The target is deoxyguanosine kinase from Percomorphaceae.

Target sequence: MLYDKPSRWSYTFQSYASLSRLRAQLQGPSVKLQQAENPVQFYERSVYSDRYVFASNLFESGDLTDTEWSVYQDWHTWLLNHFEPDITLDGIIYLRAPPQRCMQRLMHRGRDEERGIPLEYLEQLHFKHEAWLYHKNLRLDFDYLSELPVLVLDVAEDFKNDKIKQAAIIEKVQEFLTLL

Starting binder sequence: DDDDDDDDEEIQKFMKSFMKLLLKAVVENGLSSFKKLAIDLGPFNSGGKTYYIDIESPKLYTSDDDDDDDQ

Computed backbone of the complex, before any changes:
Amino acid sequence: MLYDKPSRWSYTFQSYASLSRLRAQLQGPSVKLQQAENPVQFYERSVYSDRYVFASNLFESGDLTDTEWSVYQDWHTWLLNHFEPDITLDGIIYLRAPPQRCMQRLMHRGRDEERGIPLEYLEQLHFKHEAWLYHKNLRLDFDYLSELPVLVLDVAEDFKNDKIKQAAIIEKVQEFLTLL
Amino acid sequence: DDDDDDDDEEIQKFMKSFMKLLLKAVVENGLSSFKKLAIDLGPFNSGGKTYYIDIESPKLYTSDDDDDDDQ
């Protein structure tokens, strides 16, 4: 029942969420962090996932009309092209896990309110991420995004208490950062 | 029935653990220039935070921190 959300409001909420993310990214770091030597910014998700995963899935599930999807893509493309120097990423780290593992991590202690998120929804979102970031067979309307470096980290297994897995993750991230 | 320490979402605990590793990797790498990276958690929506790492004073900062006393 994941998309029991009224389709009446899906375009409005998705558009506002995308614009809010863009606005936050345009504000940049605080003055204190601007003076840091070689700072690194990490965003949870991106304005690209807003479109190529979440909005695309709303359209395919029937929660966006053809017109709403067309309008969303049009302003999304225009705004991101307009602000390209301010929002361009150097890379993406994709934390890859099977949908059932993602469901386990989403649920904390069996809250009934969260049982409205079916595994099928997570499978749909996973499929979109796989096409975009793992298989790289998704058609993208931003040339630089097709060439953006992507680090895929397999996080199906827990690593919190596994020093060997922790070291492997650190090494992969360090290697990735060196190539940027 | 369950204790309150178990109310944290598993995804929040996962992200905290990962960001600690990321901090260690960034600090030990010695980046020479400013970088912007996205961390994509697959199908999760974990709040859309922005994290900053200061290599000279290795600490994570988030976009939710509006005052000087952070974590």
């Amino acid at each position: 029942m994941l998309y029991d959300k009224p389709s009446r409001w899906s375009y409005t909420f998705q558009s506002y969420a995308s614009l809010s993310r863009l606005r936050a990214q345009l504000q940049g770091p605080s003055v204190k962090l601007q003076q840091a030597e070689n700072p690194v910014q990490f965003y949870e998700r991106s304005v690209y996932s807003d479109r190529y995963v979440f909005a695309s899935n709303l359209f395919e599930s029937g929660d966006l009309t053809d017109t709403e999807w067309s309008v969303y893509q049009d302003w999304h493309t225009w705004l991101l092209n307009h602000f390209e120097p301010d929002i361009t990423l150097d890379g993406i780290i994709y934390l890859r896990a099977p949908p059932q593992r993602c469901m386990q991590r989403l649920m904390h202690r069996g809250r009934d309110e969260e049982r409205g998120i079916p595994l099928e929804y997570l499978e749909q979102l996973h499929f979109k991420h796989e096409a975009w970031l793992y298989h790289k067979n998704l058609r993208l309307d931003f040339d630089y995004l097709s060439e953006l470096p992507v680090l895929v980290l397999d996080v199906a297994e827990d690593f919190k208490n596994d020093k060997i897995k922790q070291a492997a993750i650190i090494e992969k991230v360090q290697e990735f950062l060196t190539l940027l | 029935d369950d204790d309150d320490d178990d109310d944290d979402e598993e995804i929040q605990k996962f992200m905290k653990s990962f960001m600690k590793l990321l901090l260690k990797a960034v600090v030990e790498n010695g980046l020479s220039s400013f970088k912007k990276l996205a961390i994509d958690l697959g199908p999760f929506n974990s709040g859309g935070k922005t994290y900053y790492i200061d290599i000279e004073s290795p600490k994570l900062y988030t976009s939710d921190d509006d005052d000087d006393d952070d974590q």

All structures and effects on binding below were computed by a predictive model, not measured.

## Mutant 1: Leu41Trp

Leu41Trp was predicted to be neutral for binding. Like leucine, tryptophan at this binder loop position rested against target Leu95, and its backbone added a hydrogen bond to target Arg45. The larger ring found no new packing partner, and the starting design remained the reference.

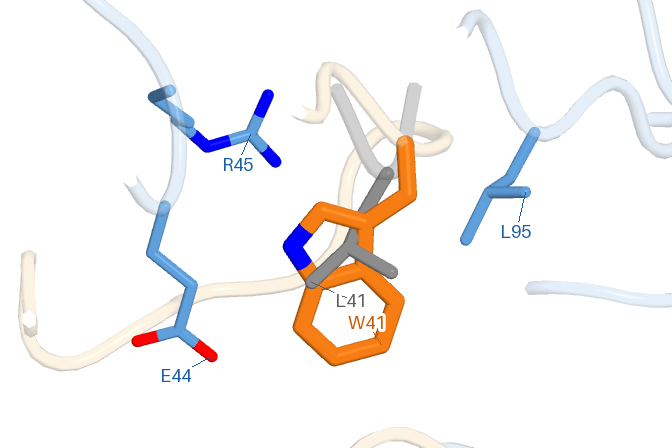
Leu41Trp near target Glu44, Arg45 and Leu95, with the old side chain gray, the new one orange and target residues blue. Throughout, dashed lines are the polar contacts of just the one model drawn; some don't hold up in repeat predictions, and the text doesn't count them.

## Mutant 2: Phe34Leu

In the model, Phe34Leu left the binder no better or worse at binding. The loop phenylalanine had lain against target Pro39 and Gln41, whereas leucine met Asn38 and Pro39. An aromatic ring seemed dispensable here, and the swap was not kept.

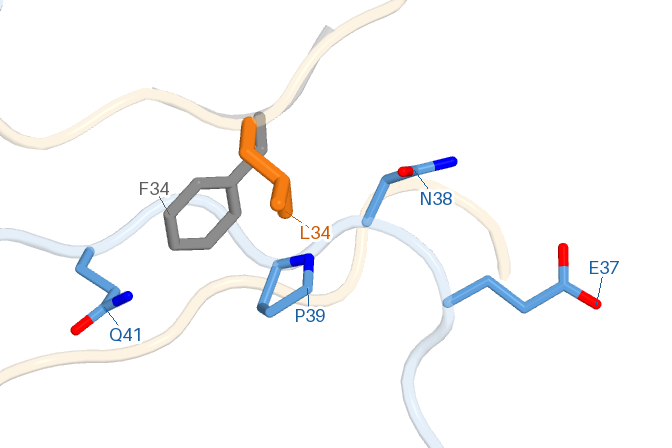
Phe34Leu beside target Asn38, Pro39 and Gln41.

## Mutant 3: Phe44Tyr

Introduced into the binder, Phe44Tyr conserved the predicted affinity. Phenylalanine in this loop had packed against target Cys102, Arg105 and Leu106. Tyrosine retained only Leu106 and the backbone hydrogen bond to target Arg45, and its hydroxyl found no partner. The reference stood.

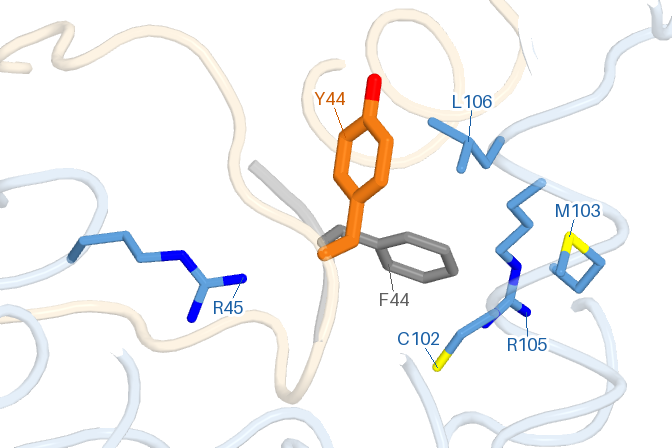
Phe44Tyr with target Arg45, Cys102, Arg105 and Leu106.

## Mutant 4: Phe44Tyr/Gly47Asn

For Phe44Tyr/Gly47Asn, computed affinity did not depart from the reference. This time tyrosine reached target Cys102 as well as Leu106. Binder Gly47, also in the loop, had only grazed target Glu44, and asparagine made no lasting contact. Neither swap was retained.

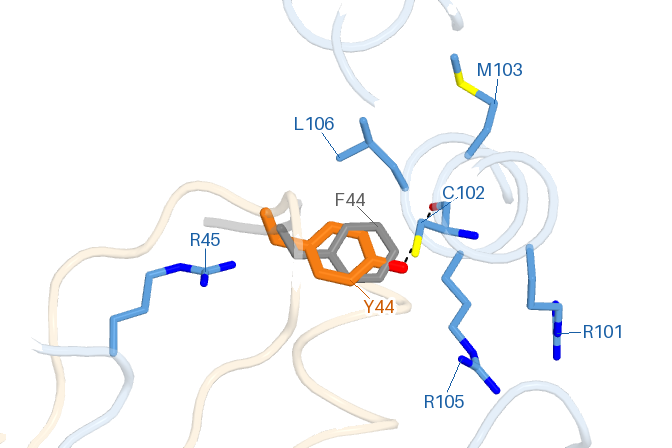
Phe44Tyr with target Cys102, Arg105 and Leu106.

## Mutant 5: Leu31Met/Tyr52Glu

Leu31Met/Tyr52Glu was predicted to be favorable for binding. In a binder loop, Met31 preserved leucine's packing against target Val40 and Leu177 and added a backbone hydrogen bond to Asn38.

On the binder's second strand, Glu52 gave up tyrosine's contact with target Pro29, kept Leu33 and the hydrogen bond to Gln41, and gained hydrogen bonds to the side chain and backbone of Ser30. A carboxylate plausibly suited these polar donors, although neither swap was tested alone. The pair became the reference.

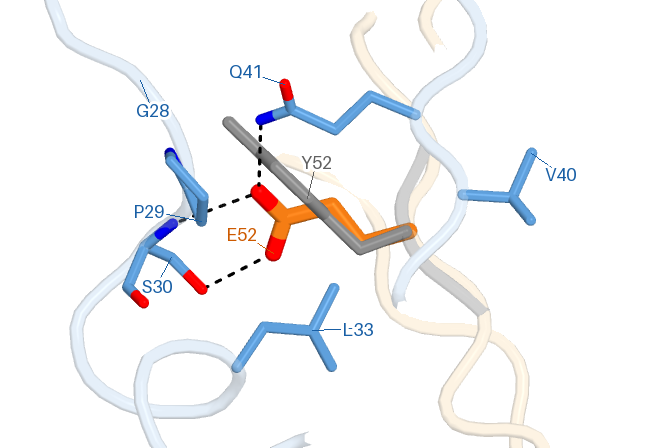
Tyr52Glu among target Pro29, Ser30, Leu33 and Gln41.

## Mutant 6: Ser32Lys/Phe34Lys

Modelled binding appeared neither stronger nor weaker with Ser32Lys/Phe34Lys. Binder position 32 only brushed target Asn38, before and after. Lys34 held on to target Pro39 but lost the ring's contacts with Pro29 and Gln41. This loop evidently tolerated positive charge, but the reference was unchanged.

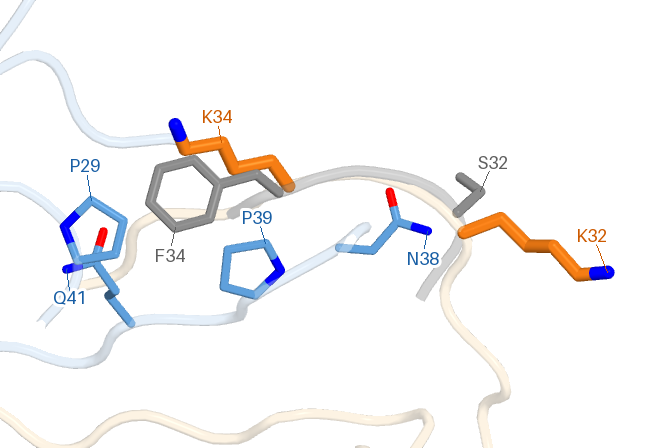
Ser32Lys and Phe34Lys near target Pro29, Asn38, Pro39 and Gln41.

## Mutant 7: Ala25Arg/Ser33Pro

Ala25Arg/Ser33Pro severely compromised the predicted affinity. Ala25, on the binder's second helix, had nestled against target Ile170 and Val173, while loop residue Ser33 had scarcely reached the target. The model could not place the mutant reliably, so new contacts could not be read. Arginine may have crowded a tight nonpolar site, or proline may have distorted the loop. Both were discarded.

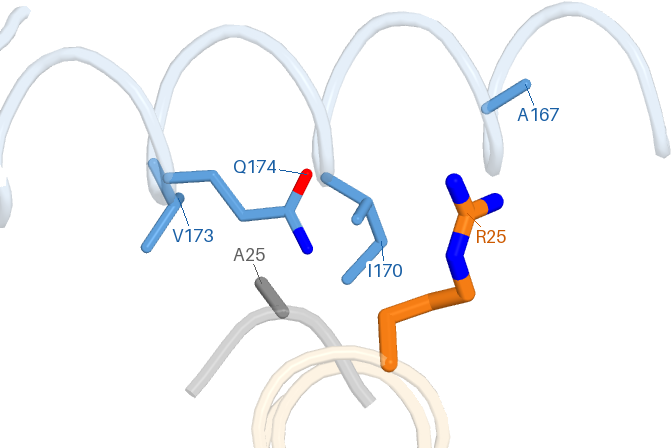
Ala25Arg with target Ile170, Val173 and Gln174.

## Mutant 8: Lys49Asn/Tyr61Leu

Lys49Asn/Tyr61Leu showed no computed change in affinity from the reference. Asn49, in a binder loop, lost one hydrogen bond to target Glu44 but kept the backbone pairing, which needs no lysine. On the third strand, Leu61 retained tyrosine's contact with target Lys32 but not Leu33. These losses seemed to cost little, and neither swap was kept.

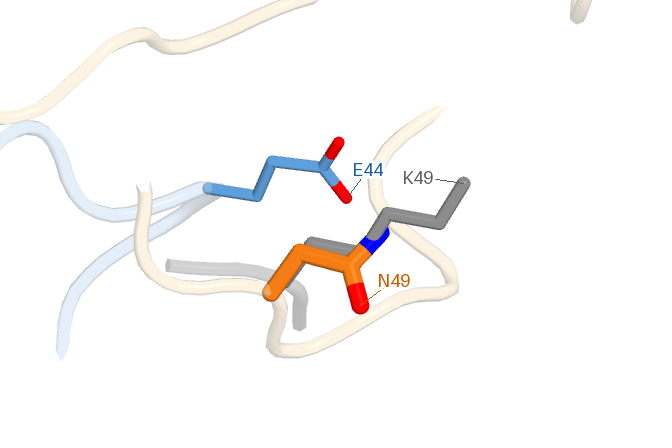
Lys49Asn beside target Glu44.

## Mutant 9: Leu37Phe

Leu37Phe was favorable for predicted binding. Leucine, on the binder's first strand, had paired through its backbone with target Gln41 and Tyr43 and packed against Phe42, Asp90, Gly91 and Leu180. Phenylalanine preserved all of this and also reached target Val40, Phe176 and Leu177. The ring probably filled a hydrophobic pocket that leucine had left partly empty. This mutant became the reference.

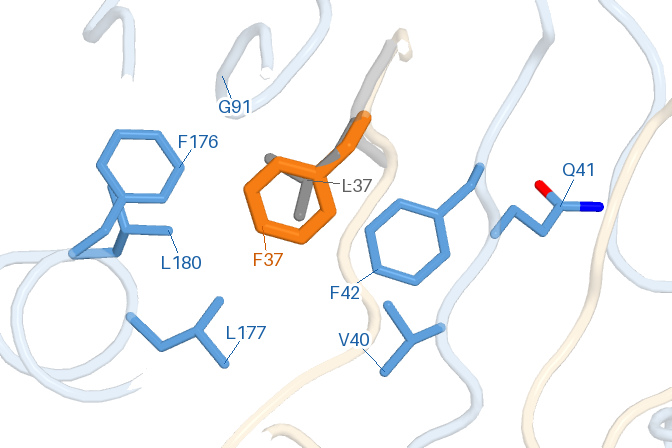
Leu37Phe among target Val40, Phe42, Phe176, Leu177 and Leu180.

## Mutant 10: Met15Asp/Lys36Arg

In the model, Met15Asp/Lys36Arg left the binder far worse at binding. Met15, on the second helix, had lightly touched target Glu44 and Leu95, and aspartate put a negative charge close to that glutamate. On the first strand, Arg36 kept lysine's hydrogen bonds to target Asp86 and Asp90, added one to the Thr88 backbone, and reached Leu89. Charge repulsion was the likelier cause, though this pair alone could not establish it. The reference stood.

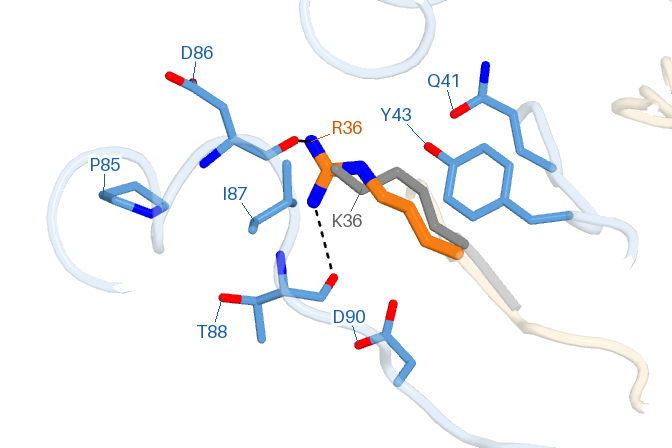
Lys36Arg with target Tyr43, Asp86, Thr88 and Asp90.

## Mutant 11: Lys36Arg

On its own, Lys36Arg conserved the predicted affinity. Arginine again bonded to the backbone of target Thr88 and extended lysine's packing from Tyr43 to Asp86, Ile87 and Leu89. Meanwhile, binder Asp40 lost its hydrogen bond to target His129. The swap was not adopted here, but its harmlessness pointed to Met15Asp as the source of the previous decline.

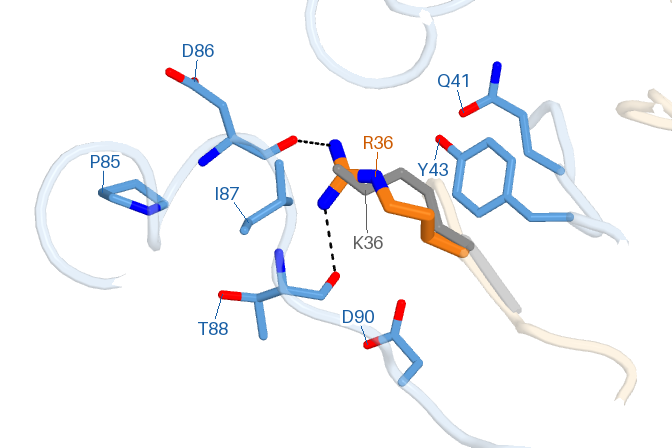
Lys36Arg alongside target Tyr43, Asp86, Ile87 and Thr88.

## Mutant 12: Phe18Met/Phe34Met

Computed affinity for Phe18Met/Phe34Met stayed level with the reference. On the second helix, Met18 kept phenylalanine's contacts with target Leu95 and Leu153 and added Phe159 and Ile169. Met34 touched the same target residues as the ring it replaced. Flexible nonpolar chains apparently served as well as aromatic ones, and neither was carried forward.

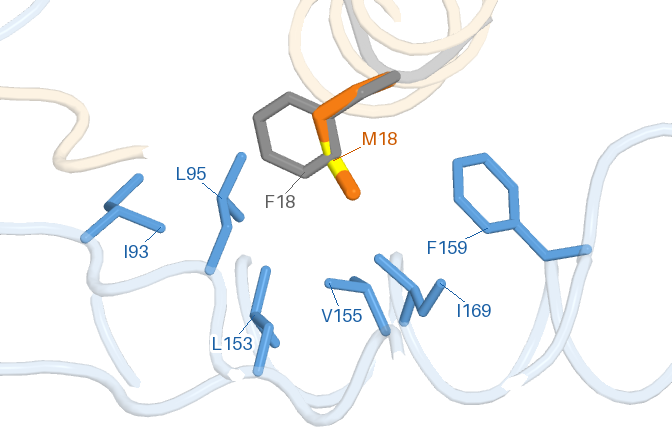
Phe18Met among target Leu95, Leu153, Phe159 and Ile169.

## Mutant 13: Phe37Trp/Gly48Tyr

Phe37Trp/Gly48Tyr was predicted to be strongly unfavorable for binding. Trp37 kept the strand pairing but traded target Val40 and Asp90 for Ile92 and Ile93. Binder Gly48 had hardly touched the target, whereas tyrosine lay against target Arg21 and bonded to the Ala17 backbone. The contacts did not clearly explain the drop. Tryptophan may have overfilled the pocket, or the loop may have needed glycine's flexibility. Both swaps were dropped.

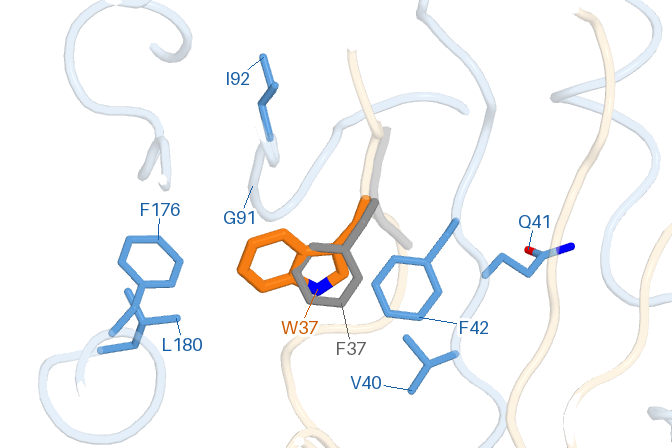
Phe37Trp among target Val40, Phe42, Ile92, Phe176 and Leu180.

## Mutant 14: Lys36Arg/Phe44Met

In the model, Lys36Arg/Phe44Met appeared to make the binder better at binding. Arg36 repeated its contacts from mutant 11. Met44 matched phenylalanine's contacts with target Arg45, Cys102, Arg105 and Leu106, and neighboring binder Pro43 gained target His126.

Since Lys36Arg alone had been neutral, the gain probably required methionine, by itself or together with arginine. Its largely unchanged contacts offered little explanation, though a flexible chain may have fitted more snugly than either ring. The pair became the reference.

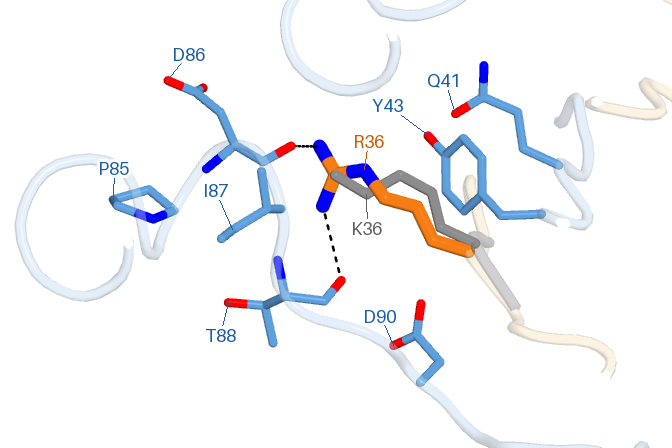
Lys36Arg with target Asp86, Ile87, Thr88 and Asp90.

## Mutant 15: Asn29Val/Lys35Phe

With Asn29Val/Lys35Phe, the expected affinity was conserved. At the end of the binder's second helix, Val29 lost asparagine's hydrogen bond to target Thr178, kept Leu177 and gained Gln174. On the first strand, Phe35 preserved the backbone pairing with target Pro39 and Gln41 and added packing against Leu180. Gains and losses may have cancelled, and the reference stood.

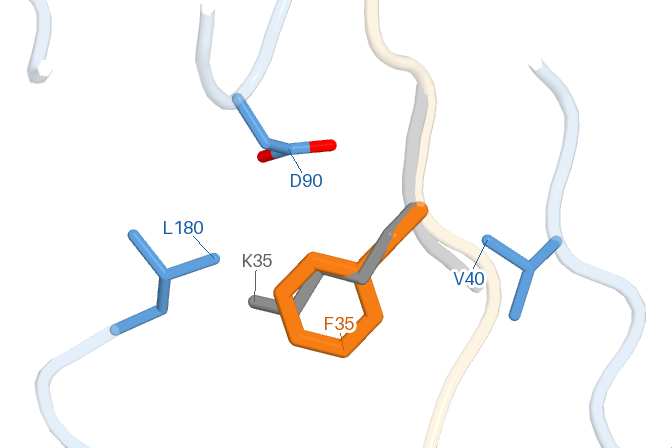
Lys35Phe near target Val40, Asp90 and Leu180.

## What the predictions favor

The best design was mutant 14, carrying Leu31Met/Lys36Arg/Leu37Phe/Phe44Met/Tyr52Glu. Its predicted binding was far better than that of the starting design, and its interface was modelled with confidence.

Final binder sequence: DDDDDDDDEEIQKFMKSFMKLLLKAVVENGMSSFKRFAIDLGPMNSGGKTYEIDIESPKLYTSDDDDDDDQ

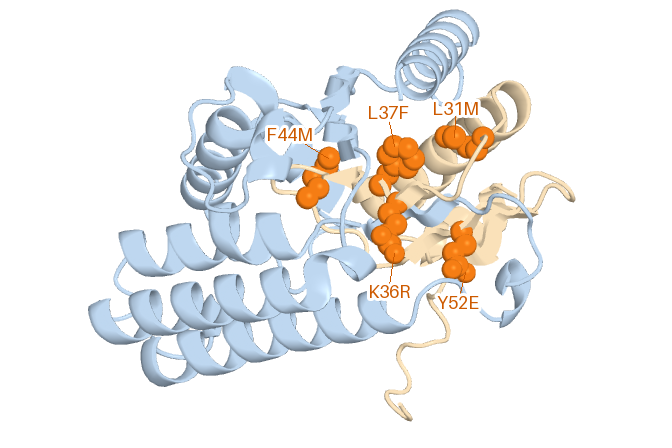
The final complex, with the target pale blue, the binder pale orange and side chains that differ from the start as orange spheres.

The modelled interface rested on backbone pairing between binder residues 35–40 and target strands around Gln41–Tyr43 and Gly91–Leu95, supported by the binder's second strand. Binder Phe14, Phe18, Leu21, Leu22 and Ala25 formed a nonpolar helical face against target Phe42, Leu95, Phe159, Ile170 and Val173.

On this framework, the predictions most clearly favored phenylalanine at binder position 37, in the pocket lined by target Phe42, Phe176 and Leu177. They also favored two pairs: Met31 with Glu52, the latter accepting hydrogen bonds from target Ser30 and Gln41, and Arg36 with Met44, the latter lying against target Cys102, Arg105 and Leu106. Binder position 34 accepted varied chemistry, and extra bulk at 41 brought nothing.

The predictions argued against an acidic residue at binder position 15, near target Glu44. They also disfavored Ala25Arg/Ser33Pro and Phe37Trp/Gly48Tyr. Those swaps were tested only in pairs, so the cautious choice was to keep binder position 25 small, 33 free of proline, 37 no larger than phenylalanine and 48 as glycine.